Client: The target is an iron-sulfur cluster biosynthesis family protein from Bacillaceae: MYIEWTERAAEKIANKVQGKEGYLQLKYDTDGCGCVVSGVTALWLVNEPEEGTEKAETNGIPLYVEKSKMIFLDEVMKIDFVPEVNSFQLKSPNQILNPRMSYFNKI

The starting binder is a nanobody, numbered sequentially along its chain: EVQLVESGGGLVQTGGSLRLSCTASGSISNFFYMGWYRQVPGTQYELVAGIWSEGNINYEDSVKGRFTISRDNAKNTLYLQMNSLKPEDTGMYYCAGLPFGSIHRSWGQGTQVTVSS

Folding the sequences together gives this model.
């Protein structure tokens, strides 16, 4: 699994985490979406990566992903930041996995 | 930890030029992204120019055509050539980079650029 950060996304996430210790997770959250069949991805800043996560390969900024949730994701993905809606975006060559992906500080 | 040290700032007249340098204590190839940032009084930091490890370059719109970012991996140095300077370019200029495997930028201490009318 490979996750690419765009420049806009790398800049934005670096600003959000500055001055905080922790790890970034790409969370596939099934609890907060209201969806009966699918979860919603989000970026989480956490004190420690959750059990059952592994470090994805990226173009620089490390990101942890739940191994059990990788089946809902793609092999190659890109995280962008869309200034017009002030939100991250998760996409792949095949689809847009989340057009408005939130960041949460879970520390 | 890699330290970044800026130099080359100073006082210059409108229309003048300056070249900023940023020397890393380690290898600048350890950064996947490096950039020059500026802070003018009463504002937040803004990215002026950035360069990816694979060579892709981005400029803030107001500096396009006037500023050039470059790097020399052999000298562990990031450069910002600043031409056609305007009073609006006055500010503290910082070198910063995102190291591979880190979520945090490494920042320099800054160098002052003052453009007089």
């Amino acid at each position: 699994m490979y996750i690419e950060w765009t420049e806009r996304a790398a800049e934005k996430i670096a600003n959000k985490v500055q001055g905080k210790e922790g790890y970034l997770q790409l969370k596939y959250d099934t609890d907060g979406c209201g969806c009966v069949v699918s979860g919603v991805t989000a970026l989480w800043l956490v004190n420690e990566p959750e059990e059952g996560t592994e470090k994805a390969e990226t173009n620089g900024i490390p990101l942890y992903v739940e191994k059990s949730k990788m089946i809902f994701l793609d092999e190659v993905m890109k995280i962008d930041f869309v200034p017009e809606v002030n939100s991250f975006q998760l996409k792949s060559p095949n689809q847009i996995l989340n057009p408005r992906m939130s960041y949460f500080n879970k520390i | 930890e890699v330290q970044l040290v800026e130099s080359g700032g100073g006082l210059v007249q409108t229309g003048g030029s300056l070249r900023l340098s940023c020397t890393a204590s380690g290898s600048i190839s350890n950064f996947f992204y490096m950039g020059w940032y500026r802070q003018v009084p009463g504002t937040q930091y803004e990215l002026v120019a950035g360069i990816w490890s694979e060579g892709n370059i981005n400029y803030e719109d107001s500096v396009k055509g006037r500023f050039t970012i470059s790097r020399d991996n052999a000298k562990n140095t990031l450069y910002l050539q600043m031409n056609s300077l305007k009073p609006e370019d006055t500010g503290m200029y910082y070198c910063a980079g995102l190291p591979f495997g880190s979520i945090h930028r490494s920042w320099g201490q800054g160098t002052q650029v003052t453009v007089s009318s």

Consultant: All structures here are computer models, and all effects on binding are predicted from them rather than measured.

Client: Is the binder variant with p.Leu98Trp and p.Ile103Phe an improvement over the starting sequence?

Consultant: No, it's predicted to be a large step backward. In the binder's CDR3 loop, Leu98 rests against target Ala14, and Ile103 against target Val17, Leu24 and Pro62. With both enlarged, no reliable binding arrangement emerges. The rings may be too bulky, though either replacement could be responsible.

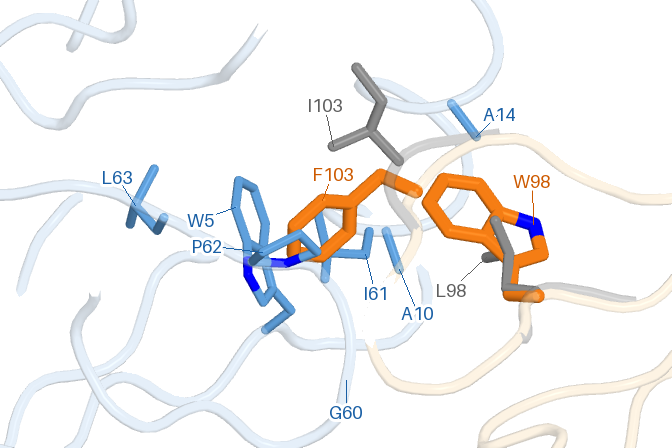
Close-up of p.Leu98Trp and p.Ile103Phe overlaid on the earlier pose near target Ala14 and Pro62, with old side chains gray, new ones orange and target residues blue. In every panel, a dashed line is a polar contact in that particular model; the text goes by what most predictions agree on, which may be fewer bonds.

Client: Could p.Ile103Val alone boost affinity for the target?

Consultant: No, it's predicted to reduce binding sharply, and the binder can no longer be placed with confidence. Valine is just one carbon smaller, which suggests that the hydrophobic patch of target Val17, Leu24 and Pro62 needs isoleucine's full reach.

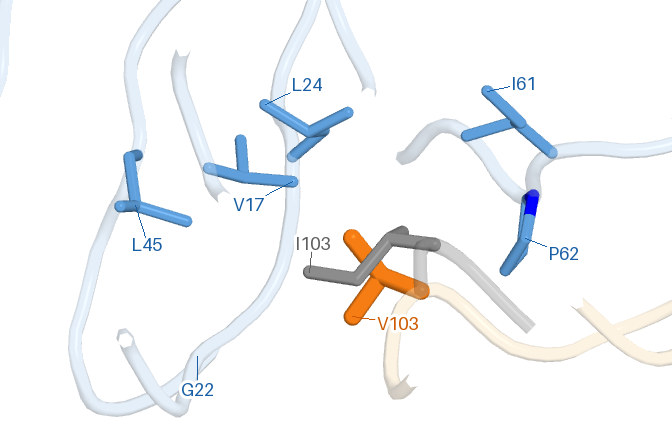
Close-up of p.Ile103Val with target Val17, Leu24 and Pro62.

Client: Comment on whether p.Phe100Leu with p.Ile103Arg favours or disfavours binding.

Consultant: The pair strongly disfavours predicted binding, leaving no convincing complex. Binder Phe100 originally lies against target Gly60, while Ile103 occupies the hydrophobic patch. Burying arginine's charge there is a plausible cost, but its effect isn't isolated.

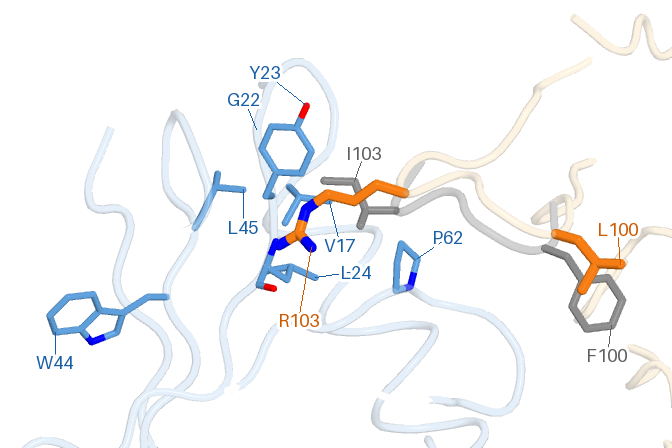
Overlay of p.Phe100Leu and p.Ile103Arg on the earlier pose, with target Val17, Leu24 and Pro62.

Client: Is combining p.Phe32Tyr and p.Ser102Leu an improvement?

Consultant: No, it's a large computed step backward. Binder Phe32, in CDR1, meets the target's Asn59, Gly60 and Ile61 loop, while Ser102 in CDR3 only grazes target Ile61 and Pro62. An added hydroxyl or a larger side chain might crowd that loop, but the variant's placement is too uncertain to tell.

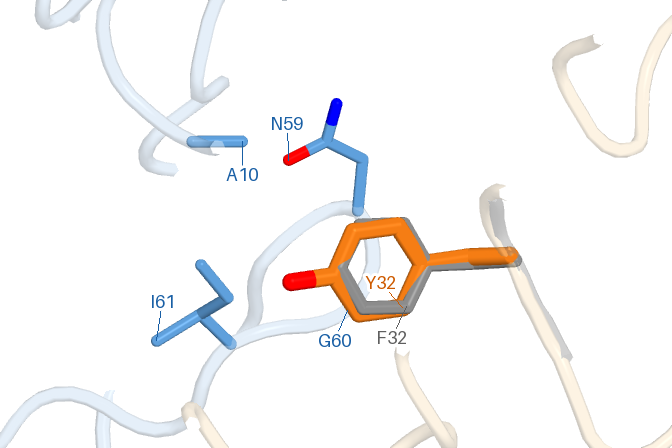
Overlay of p.Phe32Tyr on the earlier pose, with target Asn59, Gly60 and Ile61.

Client: Could p.Phe32Leu with p.Trp52Phe boost binding?

Consultant: No, binding is expected to fall steeply, and no dependable pose remains. Binder Trp52, in CDR2, covers target Thr6 and Glu7, and Phe32 covers the target's Gly60 loop. Shrinking both may remove too much contact in this sequence context.

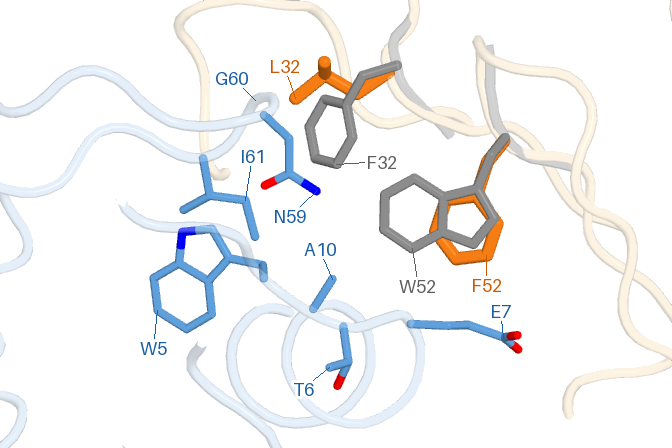
Overlay of p.Phe32Leu and p.Trp52Phe on the earlier pose, with target Thr6, Glu7 and Ile61.

Client: Does p.Phe100Val with p.Arg105Asn favour or disfavour binding?

Consultant: It strongly disfavours modelled binding, and the binder's position becomes uncertain. Binder Arg105, in CDR3, forms a salt bridge with target Glu11, hydrogen-bonds to that residue's backbone and to target Asn15, and leans on target Ala14. Short, neutral asparagine probably cannot do all that, though losing binder Phe100's ring beside target Gly60 may also matter.

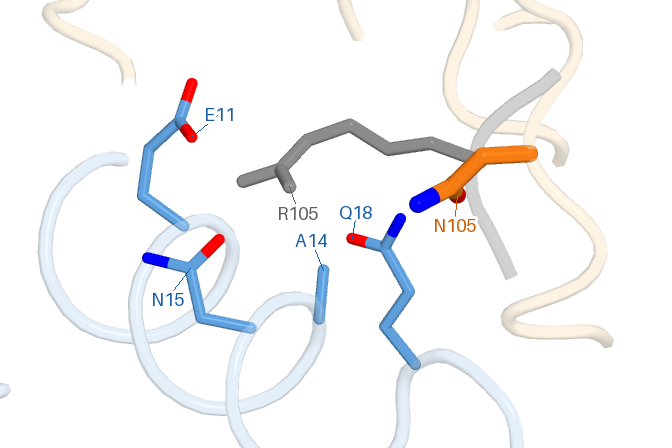
Overlay of p.Arg105Asn on the earlier pose, with target Glu11, Ala14 and Asn15.

Client: Is the p.Tyr33Leu variant an improvement?

Consultant: Yes, a predicted improvement, and it becomes the parent sequence on which variants are built. In CDR1, binder Tyr33 hydrogen-bonds to target Glu7 and Glu11, whereas leucine simply rests against Glu11. Binder Trp52 gains contact with target Ala10, and binder Leu98 with target Ile61, although binder Asn58 sits less snugly against target Glu7. The smaller side chain may let neighbouring nonpolar surfaces settle together.

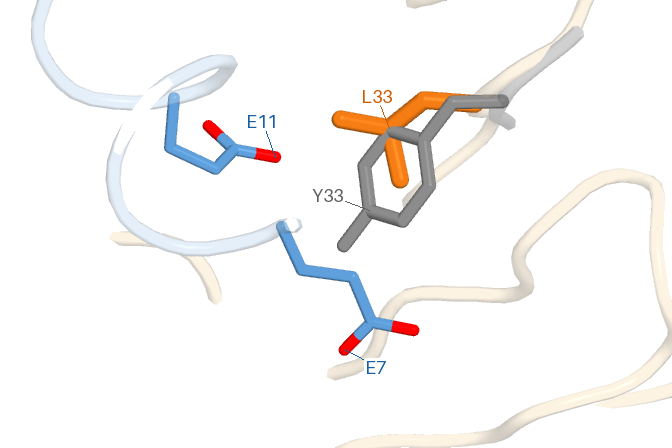
Close-up of p.Tyr33Leu with target Glu7 and Glu11.

Client: Could p.Trp52Val with p.Gly101Tyr boost affinity?

Consultant: No, the pair is predicted to reduce binding. Binder Trp52 spans target Thr6, Glu7 and Ala10, but valine reaches only Glu7. In CDR3, Tyr101 keeps glycine's backbone hydrogen bond to target Gly60. Binder Leu33 shifts from target Glu11 to Ala10, and binder His104 loses target Val17. Either replacement might loosen the fit.

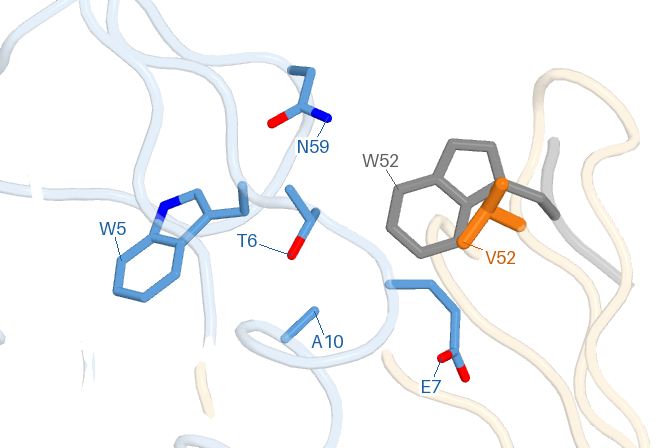
Close-up of p.Trp52Val with target Thr6, Glu7 and Ala10.

Client: Comment on whether p.Phe32Asp favours or disfavours binding.

Consultant: It heavily disfavours predicted binding, with no credible complex emerging. In the parent sequence, Phe32 lies against target Ala10, Gly60 and Ile61. Aspartate probably covers that largely nonpolar surface poorly and finds no partner for its charge.

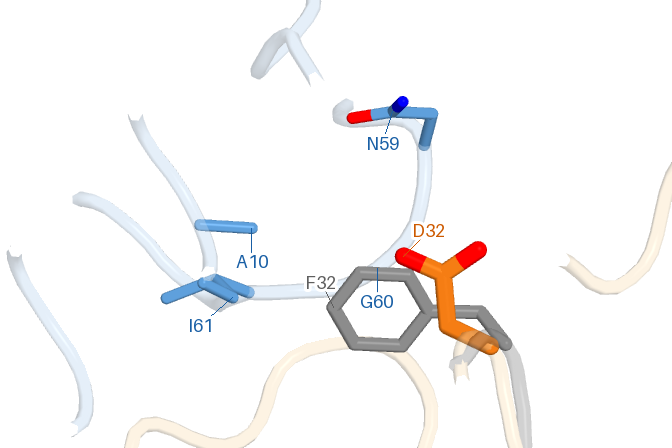
Overlay of p.Phe32Asp on the earlier pose, with target Ala10, Gly60 and Ile61.

Client: Is p.Trp52Phe with p.Asn58Arg an improvement over the parent sequence?

Consultant: Yes, a computed improvement, and both are carried forward. Binder Phe52 keeps contact with target Glu7 but gives up Thr6 and Ala10. In CDR2, binder Asn58's hydrogen bond to target Glu7 gives way to arginine lying along target Glu7 and Arg8. Its length and charge may suit this glutamate-bearing helix, but neither replacement can be credited alone.

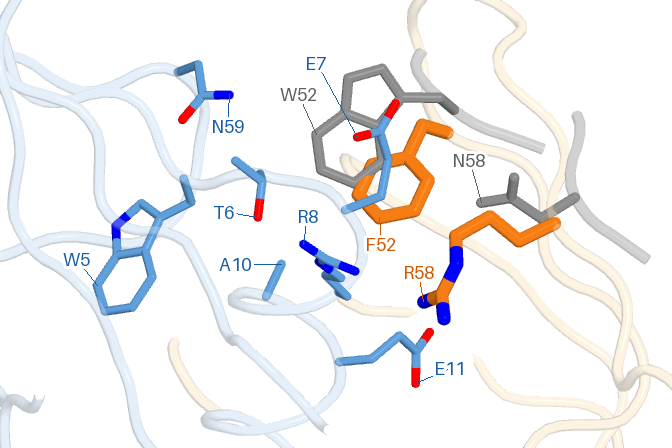
Close-up of p.Trp52Phe and p.Asn58Arg with target Thr6, Glu7 and Arg8.

Client: Could p.Gly101Arg boost binding?

Consultant: No, it's expected to weaken binding. The backbone hydrogen bond to target Gly60 survives, but the new arginine comes close to target Lys55. Repulsion between the positive charges is a reasonable explanation.

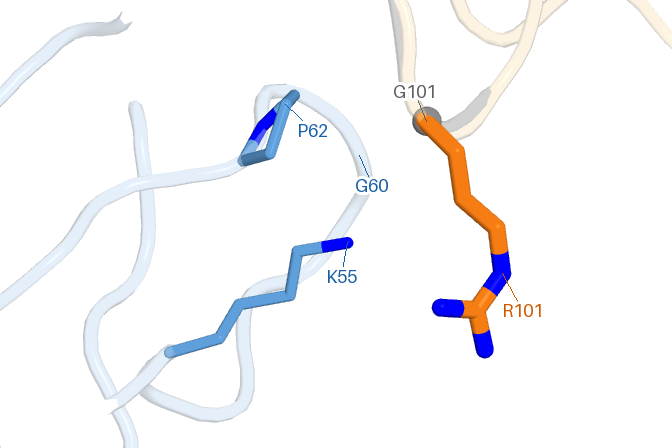
Close-up of p.Gly101Arg with target Lys55, Gly60 and Pro62.

Client: Does p.Phe32Leu with p.Glu54Thr favour or disfavour binding?

Consultant: It favours predicted binding, and both join the parent sequence. Binder Leu32 keeps target Gly60 and Ile61 but drops Ala10 and Asn59, and binder Ile103 loses target Pro62. Position 54, in CDR2, has no consistent contact before or after, so the contacts don't explain the gain. Leu32 and Phe52 fare badly together in the starting sequence, so their surroundings appear to matter.

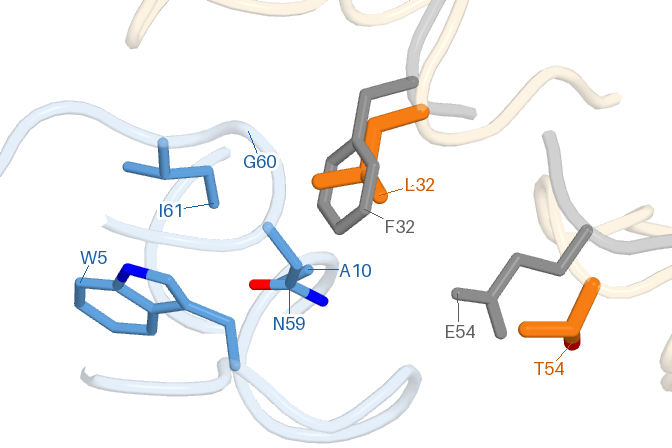
Close-up of p.Phe32Leu and p.Glu54Thr with target Ala10, Gly60 and Ile61.

Client: Is the p.Arg58Lys variant an improvement?

Consultant: No, it's a predicted step backward. Binder Arg58 rests against target Arg8, whereas lysine finds no lasting partner, although binder Ile103 regains target Pro62. Positive charge alone seems insufficient, and arginine's longer reach and flat tip may count.

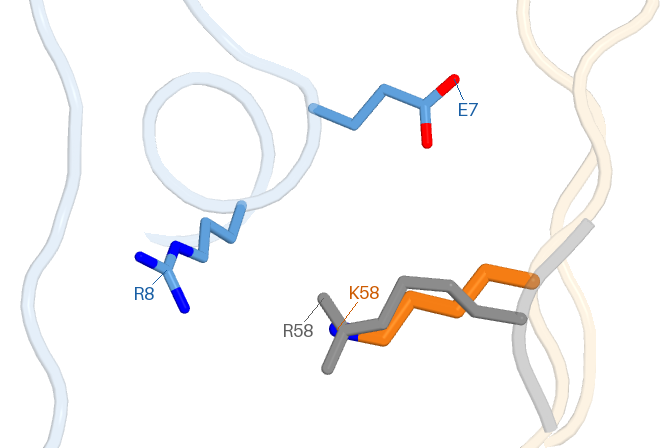
Close-up of p.Arg58Lys with target Glu7 and Arg8.

Client: Could p.Arg58Gly with p.Arg105Lys boost affinity?

Consultant: No, predicted binding drops greatly, leaving no trustworthy pose. Glycine removes the side chain that meets target Arg8. Lysine keeps binder Arg105's charge but may be unable to combine its salt bridge to target Glu11 with its hydrogen bonds to target Asn15 and Gln18. The effects can't be separated.

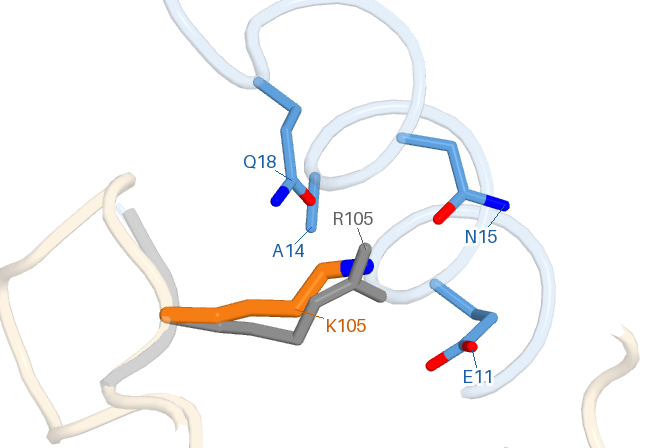
Overlay of p.Arg105Lys on the earlier pose, with target Glu11, Asn15 and Gln18.

Client: Comment on whether p.Phe52Asn favours or disfavours binding.

Consultant: It disfavours modelled binding. Asparagine keeps the contact with target Glu7 and adds a hydrogen bond to it. At target Glu11, binder Arg58 gains a salt bridge and binder Arg105 a hydrogen bond to the backbone, while the binder's framework Tyr37 loses its close fit. The extra polar contacts apparently don't make up for an aromatic ring.

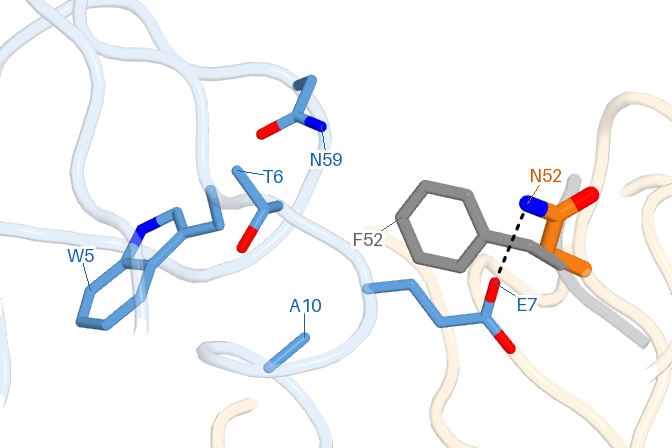
Close-up of p.Phe52Asn with target Thr6, Glu7 and Ala10.

Client: Is p.Leu32Met with p.Gly101Ser an improvement over the parent sequence?

Consultant: No, it's a large predicted step backward. Binder Met32 trades target Ile61 for Ala10, and binder Ser101 only brushes target Gly60 and Pro62, losing the backbone hydrogen bond. Target Glu11 loses binder Tyr37 and its salt bridge to binder Arg105. Binder Tyr45, Thr54 and Arg58 pick up target Gln18, Glu7 and Glu11 respectively, which suggests a shift into a poorer arrangement.

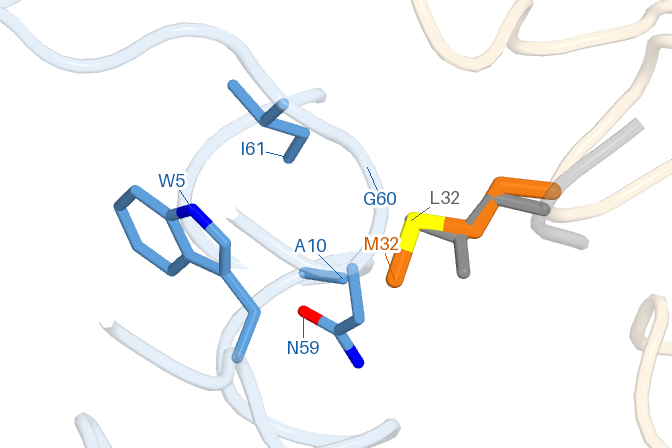
Close-up of p.Leu32Met with target Ala10, Gly60 and Ile61.

Client: Could p.Leu32Phe with p.Ser53Asn boost binding?

Consultant: No, the pair is predicted to weaken it. The restored binder Phe32 keeps target Ile61, gains Ala10 and Asn59, and loses Gly60. Binder Ile103 and His104 add contact with target Pro62 and Lys20 respectively, while position 53 in CDR2 makes no stable contact either way. These contacts leave the decline unexplained.

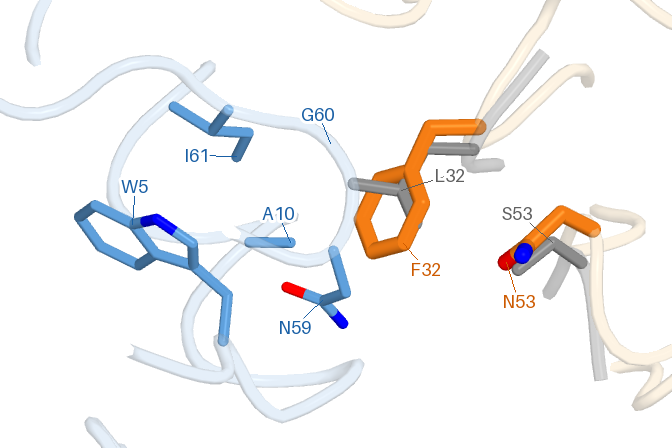
Close-up of p.Leu32Phe and p.Ser53Asn with target Ala10, Asn59 and Ile61.

Client: Does p.Leu33Glu with p.Leu98Phe favour or disfavour binding?

Consultant: It strongly disfavours computed binding, and the complex is no longer well defined. Binder Leu33 and Leu98 meet target Ala10 and Ile61 respectively. Glutamate may be repelled by nearby target Glu7 and Glu11, and phenylalanine may crowd its site.

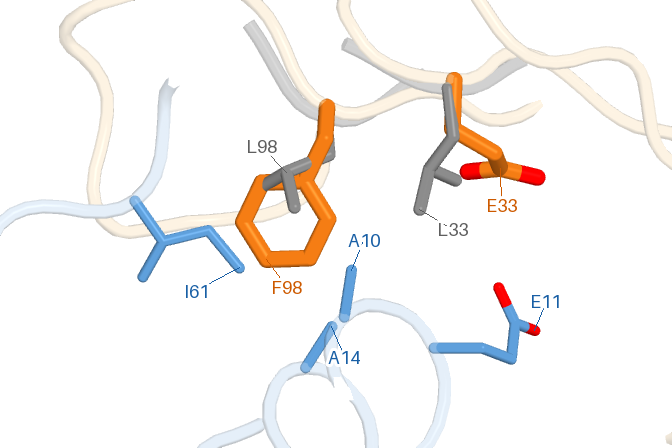
Overlay of p.Leu33Glu and p.Leu98Phe on the earlier pose, with target Ala10, Glu11 and Ile61.

Client: Is the p.Phe100Ile variant an improvement?

Consultant: Yes, a predicted improvement, and it is kept. Binder Phe100 touches target Asn59 and Gly60, and isoleucine only Gly60. However, binder Leu32 now reaches target Asn59, binder Phe52 reaches target Thr6, and binder Arg58 forms a salt bridge with target Glu7. The smaller side chain may help the other loops seat themselves.

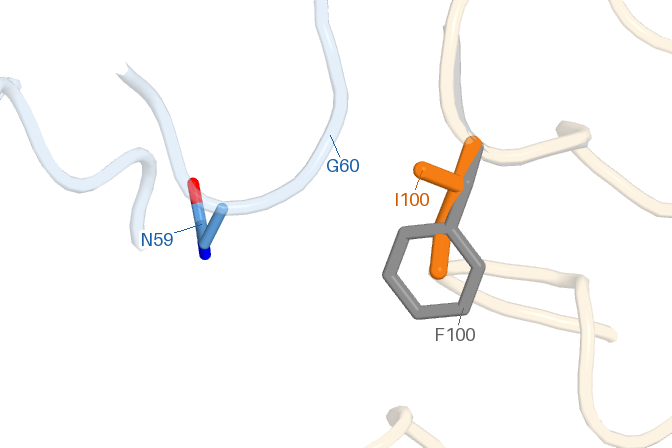
Close-up of p.Phe100Ile with target Asn59 and Gly60.

Client: Which design comes out best overall?

Consultant: The one carrying p.Phe32Leu, p.Tyr33Leu, p.Trp52Phe, p.Glu54Thr, p.Asn58Arg and p.Phe100Ile. It has a confidently modelled interface and is predicted to bind far better than the start: EVQLVESGGGLVQTGGSLRLSCTASGSISNFLLMGWYRQVPGTQYELVAGIFSTGNIRYEDSVKGRFTISRDNAKNTLYLQMNSLKPEDTGMYYCAGLPIGSIHRSWGQGTQVTVSS

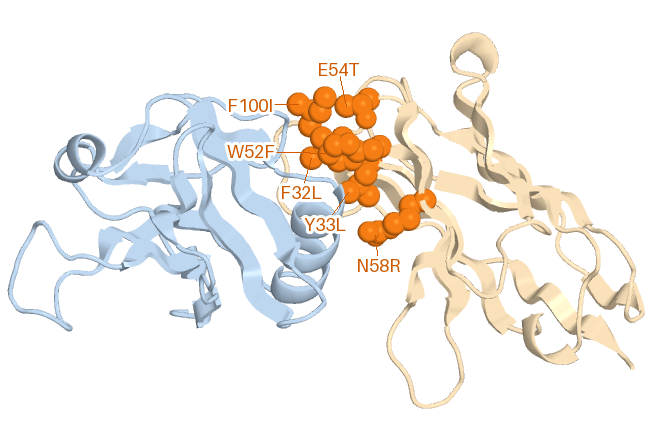
The whole final complex, with the target pale blue, the binder pale orange and side chains that differ from the start as orange spheres.

Client: What does this target want from a binder?

Consultant: The predictions favour polar anchors along the target's helix: binder Tyr37 and Arg105 at target Glu11, and binder Arg58 at target Glu7 despite the nearby charge of target Arg8. They also favour an aromatic ring at binder position 52, over target Thr6 and Glu7.

In CDR3, they favour Ile103 against target Val17, Leu24 and Pro62, and Gly101 bonded backbone to backbone with target Gly60. Binder His104 supports these at target Val17 and Lys20, as does framework Trp107 at target Gln18. Medium-sized aliphatic side chains at binder positions 32, 33, 98 and 100 suit target Ala10 and the loop from Asn59 to Ile61.

They argue against replacing binder Ile103, and against aspartate at 32, asparagine at 52, lysine at 58 or arginine at 101. Large rings at 98 and replacements of Arg105 also look unfavourable, though that evidence comes only from paired changes. Overall, they favour a good fit across the loops over simply adding contacts.